# A nanobody against a spirochaete cytoskeletal protein

The starting design was a 122-residue nanobody that sat across a helical region and the neighbouring strands and loops of a polymer-forming cytoskeletal protein from Spirochaetota. All structures and binding effects described here, however plausible, were computed and never measured.

Target sequence: MPIDEFNKIDEEYFTTTLEEDFYFEGDLKTEQSLIVKGIVKGTLQTSGLLVVGPNSTITADVRAKKLQCFGKIIGNILVEDDVYFHSPSIITGDVSAPEITLENGCILNGRVTMKK

Starting nanobody: QVQLQESGGGLVQAGGSLRLSCAAAGRTFLILLTGWFRQAPGKEREFVGTMRGFDDRTYYADSVKGRFIISRDNAKNTVYLQMNSLKPEDTAVYYCAARVLDRRTLGSYLYWGQGTQVTVSS

Folding the sequences together gives this model.
Amino acid sequence: MPIDEFNKIDEEYFTTTLEEDFYFEGDLKTEQSLIVKGIVKGTLQTSGLLVVGPNSTITADVRAKKLQCFGKIIGNILVEDDVYFHSPSIITGDVSAPEITLENGCILNGRVTMKK
Amino acid sequence: QVQLQESGGGLVQAGGSLRLSCAAAGRTFLILLTGWFRQAPGKEREFVGTMRGFDDRTYYADSVKGRFIISRDNAKNTVYLQMNSLKPEDTAVYYCAARVLDRRTLGSYLYWGQGTQVTVSS
């Protein structure tokens, strides 16, 4: 089915989902985009899109190409393109990216640097 | 809510070229992946090609590889399908599709545009 082929391409090459029971402590590095619903501590790096789920807690320095955050991040965030913080995300640490958007109801405790 | 609108379809002679556009509106930041599909009369909808929403990596069906090129204009939230060396068997309704993040579940679902007709005459 054409829809199945589209899904297979997405699953194999573009996006990995780490479910709510996922727990990792260490250095997590991938070229794939990640949807993280669980807990990550240490460092978290992707060359793609990082999505942080509403029940996810990331206690890590984060590097990504793009970030969409619905949950909690404790650590410094460096993003190459753009960051979108969805309500009611909570960020503690410094955020650096060319473009940063915060929805009403987000909490950001730290420095924000919008570099070009 | 994401809305997709295709445009650029029409009648073209074999060997010709056509560029389709897929304009996205609404919460476009939820789009993970954009792709092109097509459906000829009496046939199943088939995959044409896809582009990842955050870089320029592309993938194509074998039947169009080397002839079709997907590109993007982020300022316009628009994805293009450049169709070259068109053949009569490329005649179909072409659909833009997006895999969209569900904000509640963080799963994803496919959202489809309305389609645009491409007819290649010999």

Residues are numbered sequentially along each chain, without an antibody numbering scheme. The target's helical region, from Pro2 to Phe14, lay against the binder's framework residues Phe37, Phe47 and Trp112 and its loop residues Leu33, Thr50, Arg52, Tyr59 and Leu110. Binder Arg99 added a hydrogen bond to target Asn7 and a salt bridge with Asp10.

On the strand side, Phe54 of CDR2 rested on target Ser33, Gly48, Leu49 and Lys66, while Leu101, Arg103 and Leu106 of CDR3 gathered around target Phe70. Phe29 of CDR1 reached target Gln68, Tyr84 and His86. Each round altered the template, meaning the best design up to that point.

## The CDR2 tip and CDR3

Round 1. Given p.Gly53Ser + p.Phe54Val + p.Leu110Asp, the model expected greatly improved binding, and this variant became the template. Binder Val54 kept the old phenylalanine's contacts with target Gly48, Leu49 and Lys66, gave up Ser33 and added Lys65. Ser53 only grazed target Lys66, as glycine had, and Asp110 lay against target Ile3 and Phe6, as leucine had. Nearby, binder Arg52 gained a hydrogen bond to the backbone of target Phe14. A compact side chain at 54 may have let CDR2 settle better, but the three replacements came together and none could be credited alone.

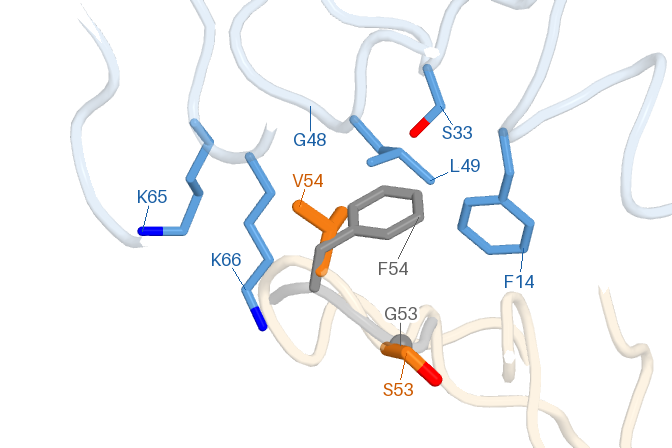
Close-up of p.Phe54Val and p.Gly53Ser near target Gly48, Leu49, Lys65 and Lys66, with old side chains gray, new ones orange and target residues blue. Each close-up shows one of several predicted models, with close polar atoms joined by dashes; the text follows the consensus of the predictions, so the two can differ.

Round 2. Applied to the template, p.Arg99Phe strongly disfavored binding in the prediction and was dropped. In CDR3, Arg99 had rested against target Phe6 and Asn7 and hydrogen-bonded to Asn7. With phenylalanine, the binder could not be placed reliably. An aromatic ring offers nonpolar surface but no hydrogen-bond donor, so the site probably needed arginine's polar tip as well as its long stem.

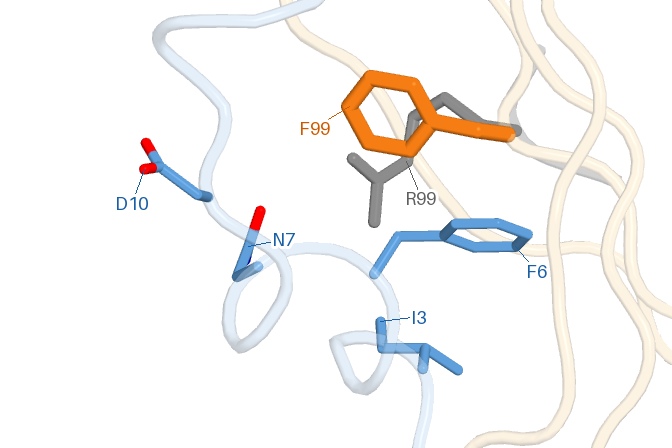
Close-up of p.Arg99Phe with target Ile3, Phe6, Asn7 and Asp10.

Round 3. Swapped into the template, p.Arg103Thr boosted predicted binding and was carried forward. Binder Arg103 had lain on target Phe70, hydrogen-bonded to His86 and formed a salt bridge with the target's own Glu103. Threonine merely brushed Phe70. Elsewhere, binder Phe29 let go of target Gln68 and Tyr84, Leu30 took up Gln68, Leu33 traded target Asp10 for Tyr13, and Thr50 reached Ile9. The lost polar contacts did not explain the gain. Possibly they had held the binder in a less comfortable position, which the shorter side chain relaxed.

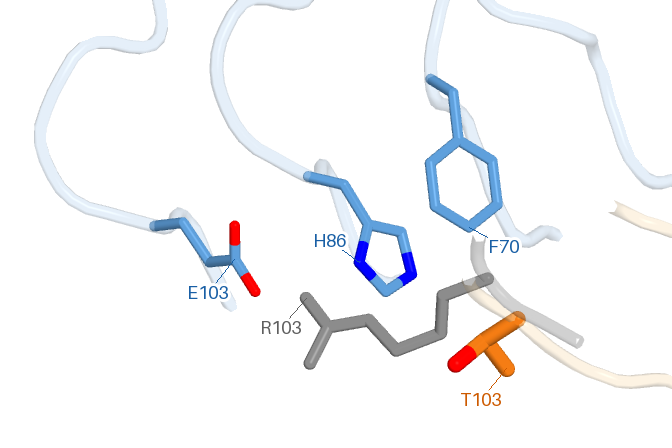
Close-up of binder p.Arg103Thr with target Phe70, His86 and Glu103.

## CDR1 and CDR3 along the helical face

Round 4. Carrying p.Leu33Glu + p.Leu101Tyr + p.Thr103Arg, the binder was predicted to be much weaker than the template, which stayed in place. Binder Leu33 had nestled among target Phe6, Ile9 and Tyr13. Glutamate instead touched Phe6 and Phe14 and hydrogen-bonded to Thr15. Tyr101 kept leucine's contacts with target Ile35 and Val51 and added Phe70, while Arg103 lay on Phe70 and bonded to the backbone of target Ser87. The whole pose shifted. Putting a charge among nonpolar helix residues was plausibly costly, but this round could not apportion blame, and the return of arginine also undid the previous replacement.

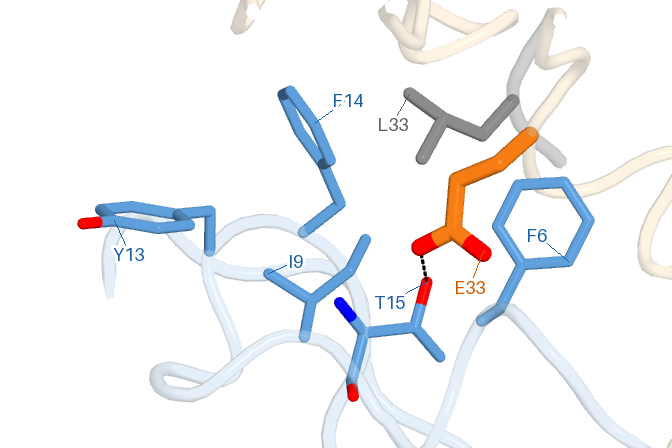
Close-up of p.Leu33Glu with target Phe6, Ile9, Tyr13, Phe14 and Thr15.

Round 5. The computed effect of p.Thr34Lys on binding was severely detrimental, and threonine was retained. Thr34 of CDR1 had made only a glancing contact with target Phe6, yet the lysine variant had no dependable pose. So slight a contact could hardly account for that. A long, charged side chain may have crowded the interface or disturbed the nanobody's own packing.

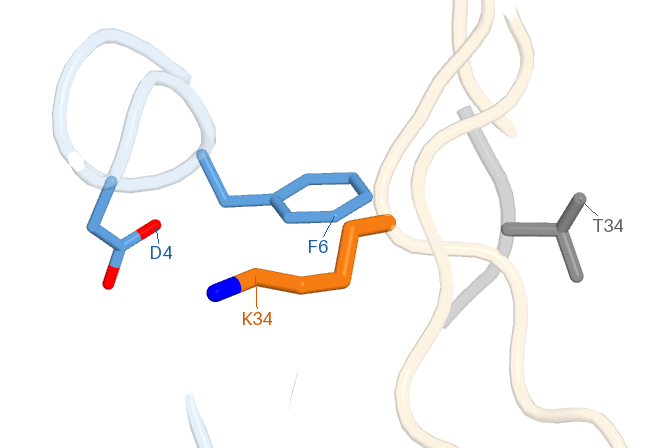
Close-up of p.Thr34Lys, with the variant laid onto the earlier design's pose, near target Asp4 and Phe6.

Round 6. Given p.Tyr109Asp, the model expected essentially unaltered binding, so the template kept its tyrosine. Neither side chain at this CDR3 position made a lasting contact with the target. Exchanging an aromatic ring for a small acid is a large chemical change, and its lack of effect suggested that position 109 lay outside the working interface.

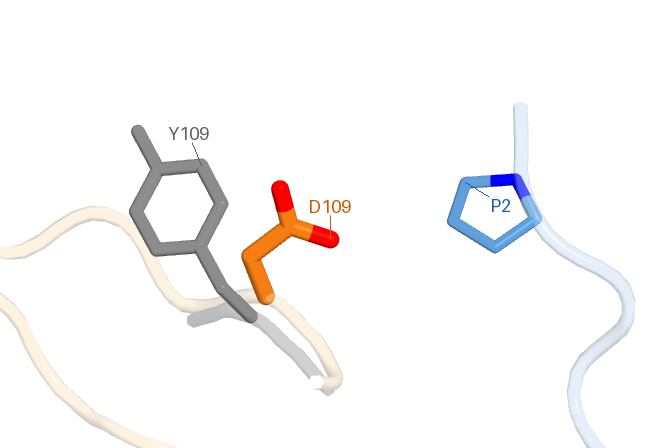
Close-up of p.Tyr109Asp with target Pro2.

Round 7. Applied to the template, p.Arg99Asp heavily disfavored predicted binding and was discarded. In this template Arg99 had leaned on target Phe6, and with aspartate the model found no convincing placement. Aspartate is short and would bring a negative charge toward a helical region that already carries Asp4 and Asp10. Together with the phenylalanine result, this suggested that the position needed both reach and a positive, hydrogen-bonding end.

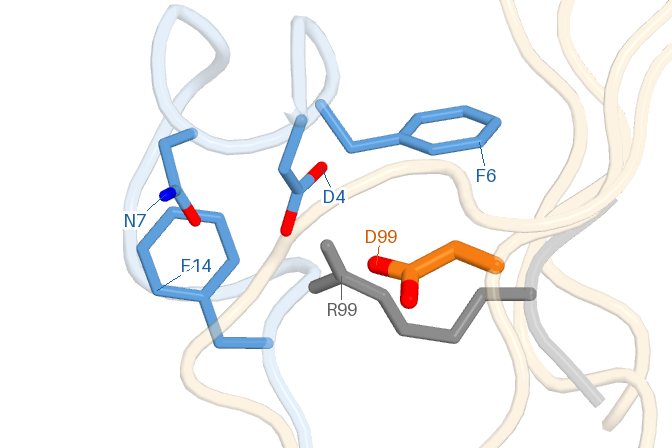
Close-up of p.Arg99Asp, with the variant laid onto the earlier design's pose, near target Asp4, Phe6, Asn7 and Phe14.

## CDR2 and its neighbours

Round 8. Swapped into the template, p.Asp55Met badly impaired modelled binding and was not kept. Binder Asp55 had rested against target Lys65, whereas the methionine variant yielded no trustworthy complex. Although no salt bridge was seen, an acid beside a lysine is electrostatically sensible. Aspartate also often stabilizes tight turns, and methionine could have filled neither role.

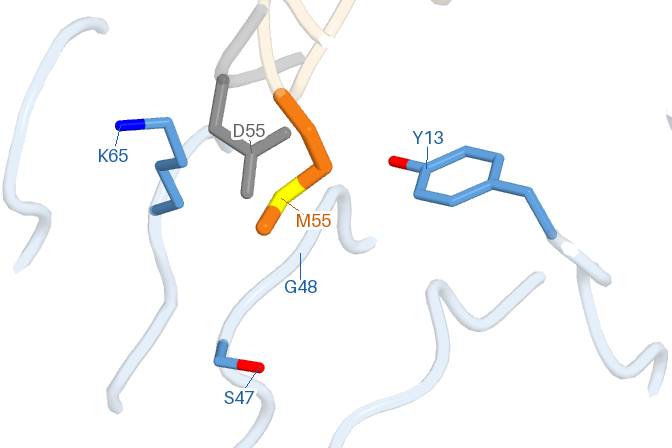
Close-up of p.Asp55Met with target Tyr13, Ser47, Gly48 and Lys65.

Round 9. Carrying p.Leu30Ala + p.Arg52Tyr + p.Tyr59Arg, the binder was expected to be far weaker than the template and was set aside. Ala30 kept little of leucine's contact with target Gln68. Binder Arg52 had hydrogen-bonded to the backbone of target Glu12, Glu31 and Ser47, and tyrosine preserved only its packing on Tyr13. Arg59 exchanged the old tyrosine's contact with target Tyr13 for a salt bridge with Glu12, while binder Arg57 lost its bridges to Glu12 and Glu31. New contacts, including a bridge from binder Arg99 to target Asp10, did not compensate. Dismantling the polar network of CDR2 was a likely cause, though no replacement was isolated.

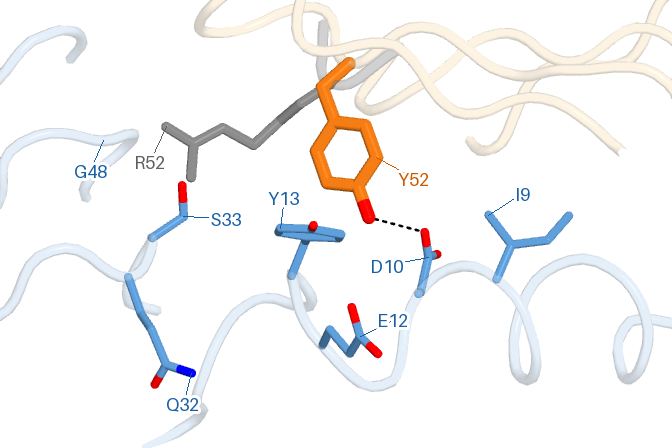
Close-up of p.Arg52Tyr with target Ile9, Asp10, Glu12, Tyr13, Gln32, Ser33 and Gly48.

Round 10. The predicted effect of p.Val54Asp on binding was strongly detrimental, so valine stayed. Aspartate still touched target Gly48 and Leu49, and it made hydrogen bonds to Ser33 and the Leu49 backbone, but it lost valine's packing on Lys65 and Lys66. Binder Arg52 also lost its bonds to the backbone of target Glu12 and Ser47. The new hydrogen bonds probably failed to repay the cost of stripping water from a carboxylate in a spot suited to nonpolar packing.

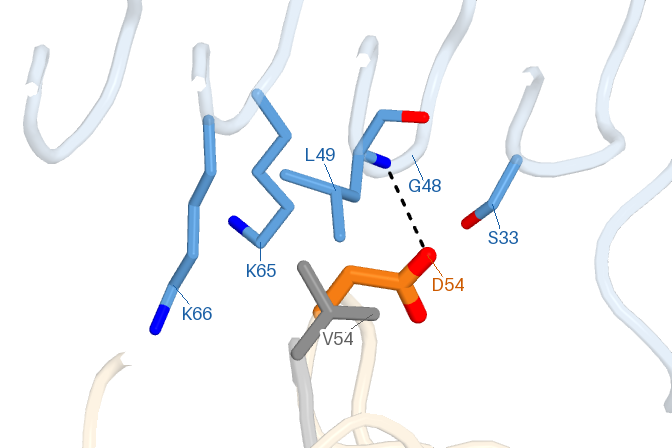
Close-up of p.Val54Asp with target Ser33, Gly48, Leu49, Lys65 and Lys66.

Round 11. Given p.Val54Ile + p.Asp55Phe + p.Leu101Asp, the model expected sharply diminished binding, and the template was unchanged. No reliable pose remained to compare with the earlier contacts: binder Val54 in its niche by target Leu49, Asp55 on Lys65, and Leu101 on Ile35 and Val51. Removing the acid at 55 echoed round 8, and a charge at 101 would have faced a hydrophobic patch. Either might have sufficed, so the conservative isoleucine replacement could not be judged.

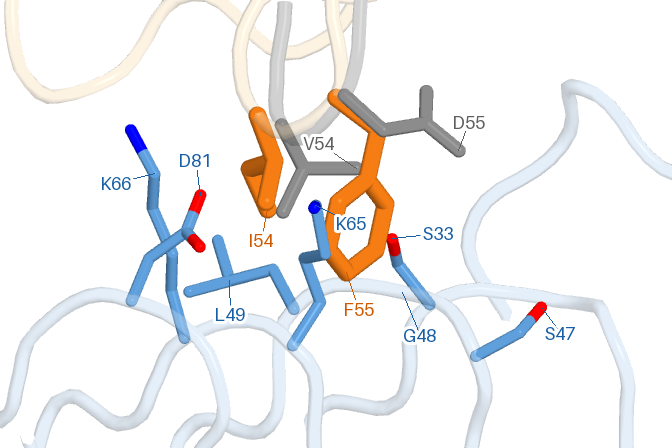
Close-up of p.Val54Ile and p.Asp55Phe, with the variant laid onto the earlier design's pose, near target Ser33, Gly48, Leu49, Lys65, Lys66 and Asp81.

Round 12. Applied alone to the template, p.Val54Gln greatly disfavored computed binding and was dropped. Valine's fit against target Gly48, Leu49, Lys65 and Lys66 gave way to an uncertain pose. Glutamine is uncharged, so charge alone seemed not to be the difficulty at this position. Both polar side chains had fared poorly, while valine and the original phenylalanine each supported a defined complex, which pointed to a preference for nonpolar surface.

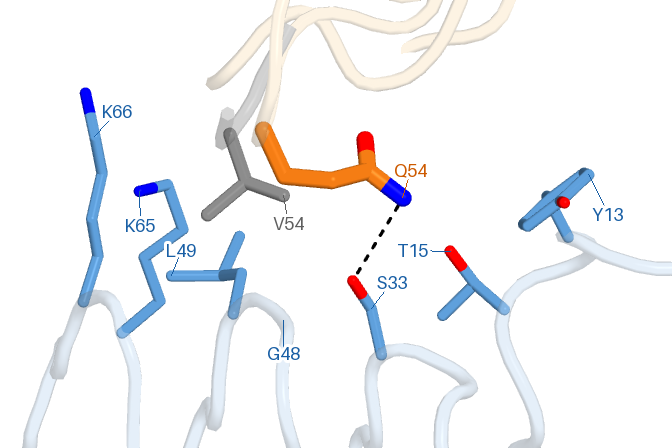
Close-up of p.Val54Gln with target Ser33, Gly48, Leu49, Lys65 and Lys66.

Round 13. Swapped into the template, p.Arg57Phe impaired predicted binding, though less severely, and was not adopted. Binder Arg57 had formed salt bridges with target Glu12 and Glu31 and rested on Tyr13. Phenylalanine found no persistent partner, and binder Arg52 again lost its bonds to the backbone of target Glu12 and Ser47. This acidic edge appeared to reward a positive charge, which may also have steadied the rest of CDR2.

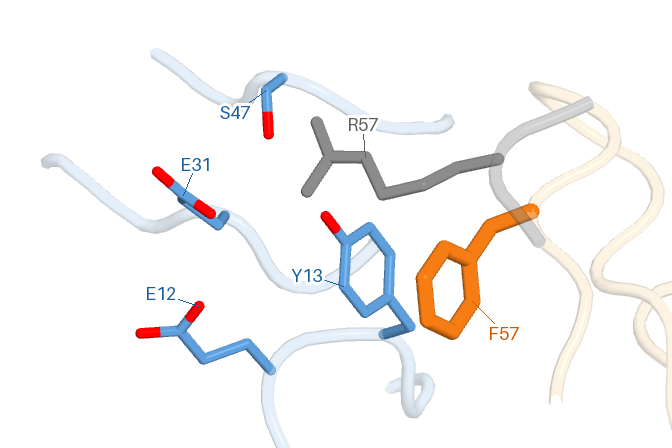
Close-up of p.Arg57Phe with target Glu12, Tyr13, Glu31 and Ser47.

## Loop contacts on the strands and helical region

Round 14. Carrying p.Leu30His, the binder was predicted to be much weaker than the template, and leucine remained. At this CDR1 position, packing against target Gln68 was replaced by a hydrogen bond to the same residue, and binder Arg52 lost its bond to the backbone of target Ser47. These modest changes did not account for so large a drop. Leucine's nonpolar bulk may have mattered to the shape of the loop.

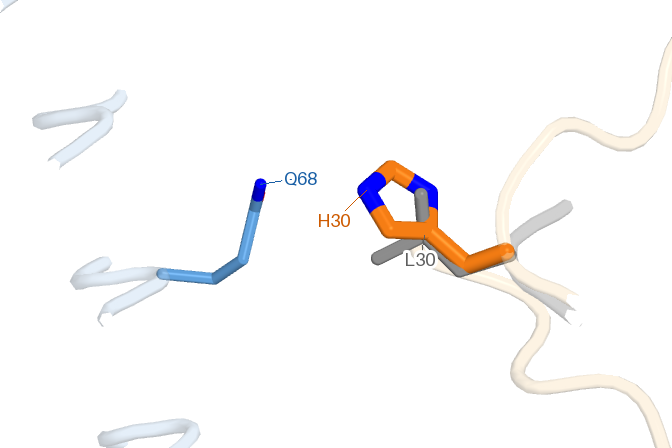
Close-up of p.Leu30His with target Gln68.

Round 15. The modelled effect of p.Asp110Leu on binding was favorable, and the variant became the template. In CDR3, Asp110 had by now only skimmed target Phe6, whereas the restored leucine packed against both Ile3 and Phe6. Binder Leu33 moved from target Tyr13 to Asp10 and Phe14, Phe37 moved from target Glu5 to Pro2, and Thr50 left Ile9. A hydrophobic side chain evidently suited this nonpolar end of the helical region. The result also implied that round 1 had gained through its CDR2 replacements, perhaps despite the aspartate.

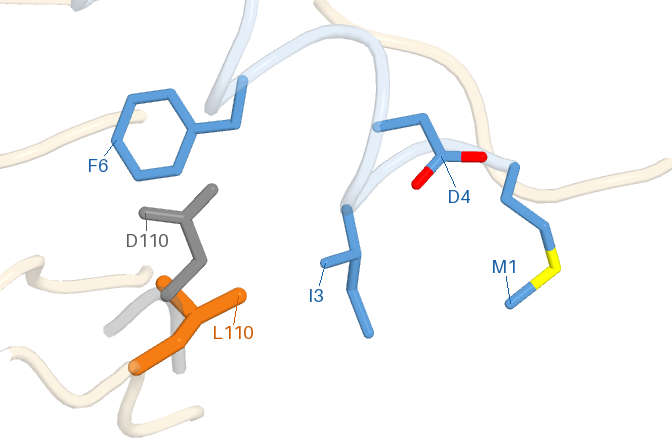
Close-up of p.Asp110Leu with target Met1, Ile3, Asp4 and Phe6.

Round 16. Given p.Asp55Trp, the model expected greatly diminished binding, and aspartate was kept. Its contact with target Lys65 was lost along with any well-defined pose. Methionine, phenylalanine (alongside other replacements) and now tryptophan had all ended this way. Since all are larger, uncharged and hydrophobic, these rounds could not distinguish a need for small size from a need for charge or turn geometry.

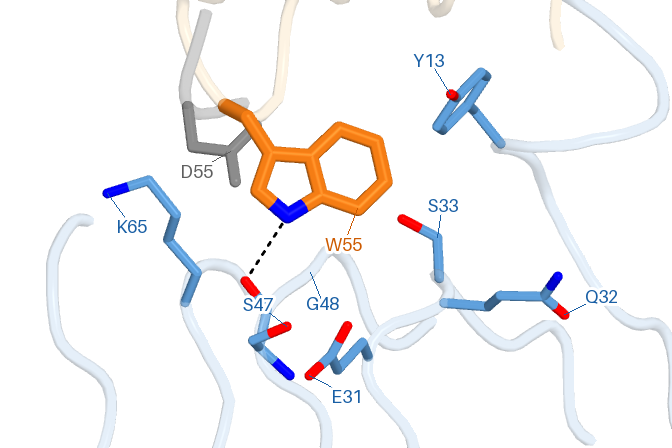
Close-up of p.Asp55Trp with target Tyr13, Glu31, Ser47, Gly48 and Lys65.

Round 17. Applied to the template, p.Leu101Tyr strongly disfavored predicted binding and was discarded. Binder Leu101 had sat on target Ile35 and Val51. Tyrosine kept Ile35 but left Val51 for Phe14, while binder Thr50 lost its packing on target Phe6, Arg52 its hydrogen bond to Ser33, and Arg99 its packing on Asp10. The larger, rigid ring probably fitted the patch poorly and displaced its neighbours. The same replacement may therefore have contributed to the loss in round 4.

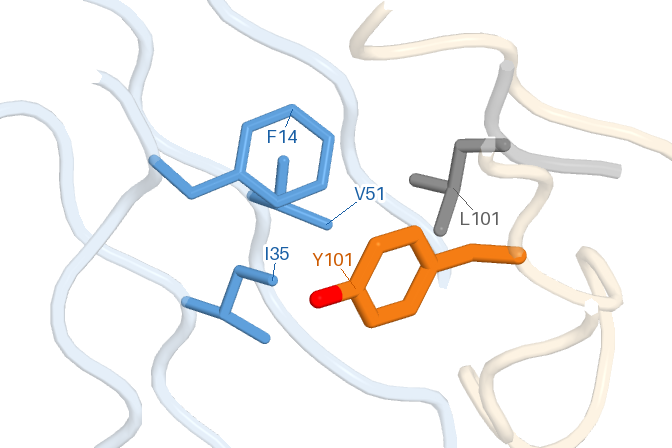
Close-up of p.Leu101Tyr with target Phe14, Ile35 and Val51.

## The interface as a whole

The best design was the template from round 15, which differed from the start by p.Gly53Ser + p.Phe54Val + p.Arg103Thr. It was predicted to bind far better than the starting nanobody, with a confidently modelled interface.

Final nanobody: QVQLQESGGGLVQAGGSLRLSCAAAGRTFLILLTGWFRQAPGKEREFVGTMRSVDDRTYYADSVKGRFIISRDNAKNTVYLQMNSLKPEDTAVYYCAARVLDTRTLGSYLYWGQGTQVTVSS

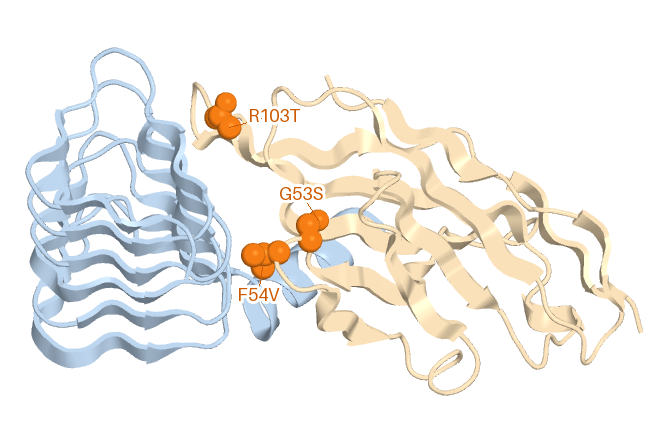
The whole final complex, with the target pale blue, the binder pale orange and the side chains that differ from the start shown as orange spheres.

Against this target, the predictions favored broad nonpolar cover of the helical region, especially Ile3, Phe6, Ile9 and Phe14. Binder Leu33, Phe37, Phe47, Thr50, Tyr59 and Leu110 supplied it, although of these only Leu110 was tested alone. On the strand side they favored compact aliphatic side chains: Val54 against target Gly48, Leu49, Lys65 and Lys66, Leu101 on Ile35 and Val51, and Leu30 on Gln68. Beside target Phe70, where binder Leu106 also packed, threonine at 103 was preferred to arginine.

Around that packing, the predictions favored arginine at binder 99 for target Asn7 and Asp10, arginine at 57 for Glu31, and aspartate at 55 beside Lys65. Arg52, which bonded to the target backbone and Ser33, also looked worth keeping, while position 109 tolerated aspartate. They disfavored polar side chains at 54, large hydrophobic ones at 55, lysine at 34, histidine at 30, tyrosine at 101, and removal of the positive charge at 57 or 99. An added hydrogen bond or salt bridge was seldom a sign of better predicted binding when it came at the expense of existing packing.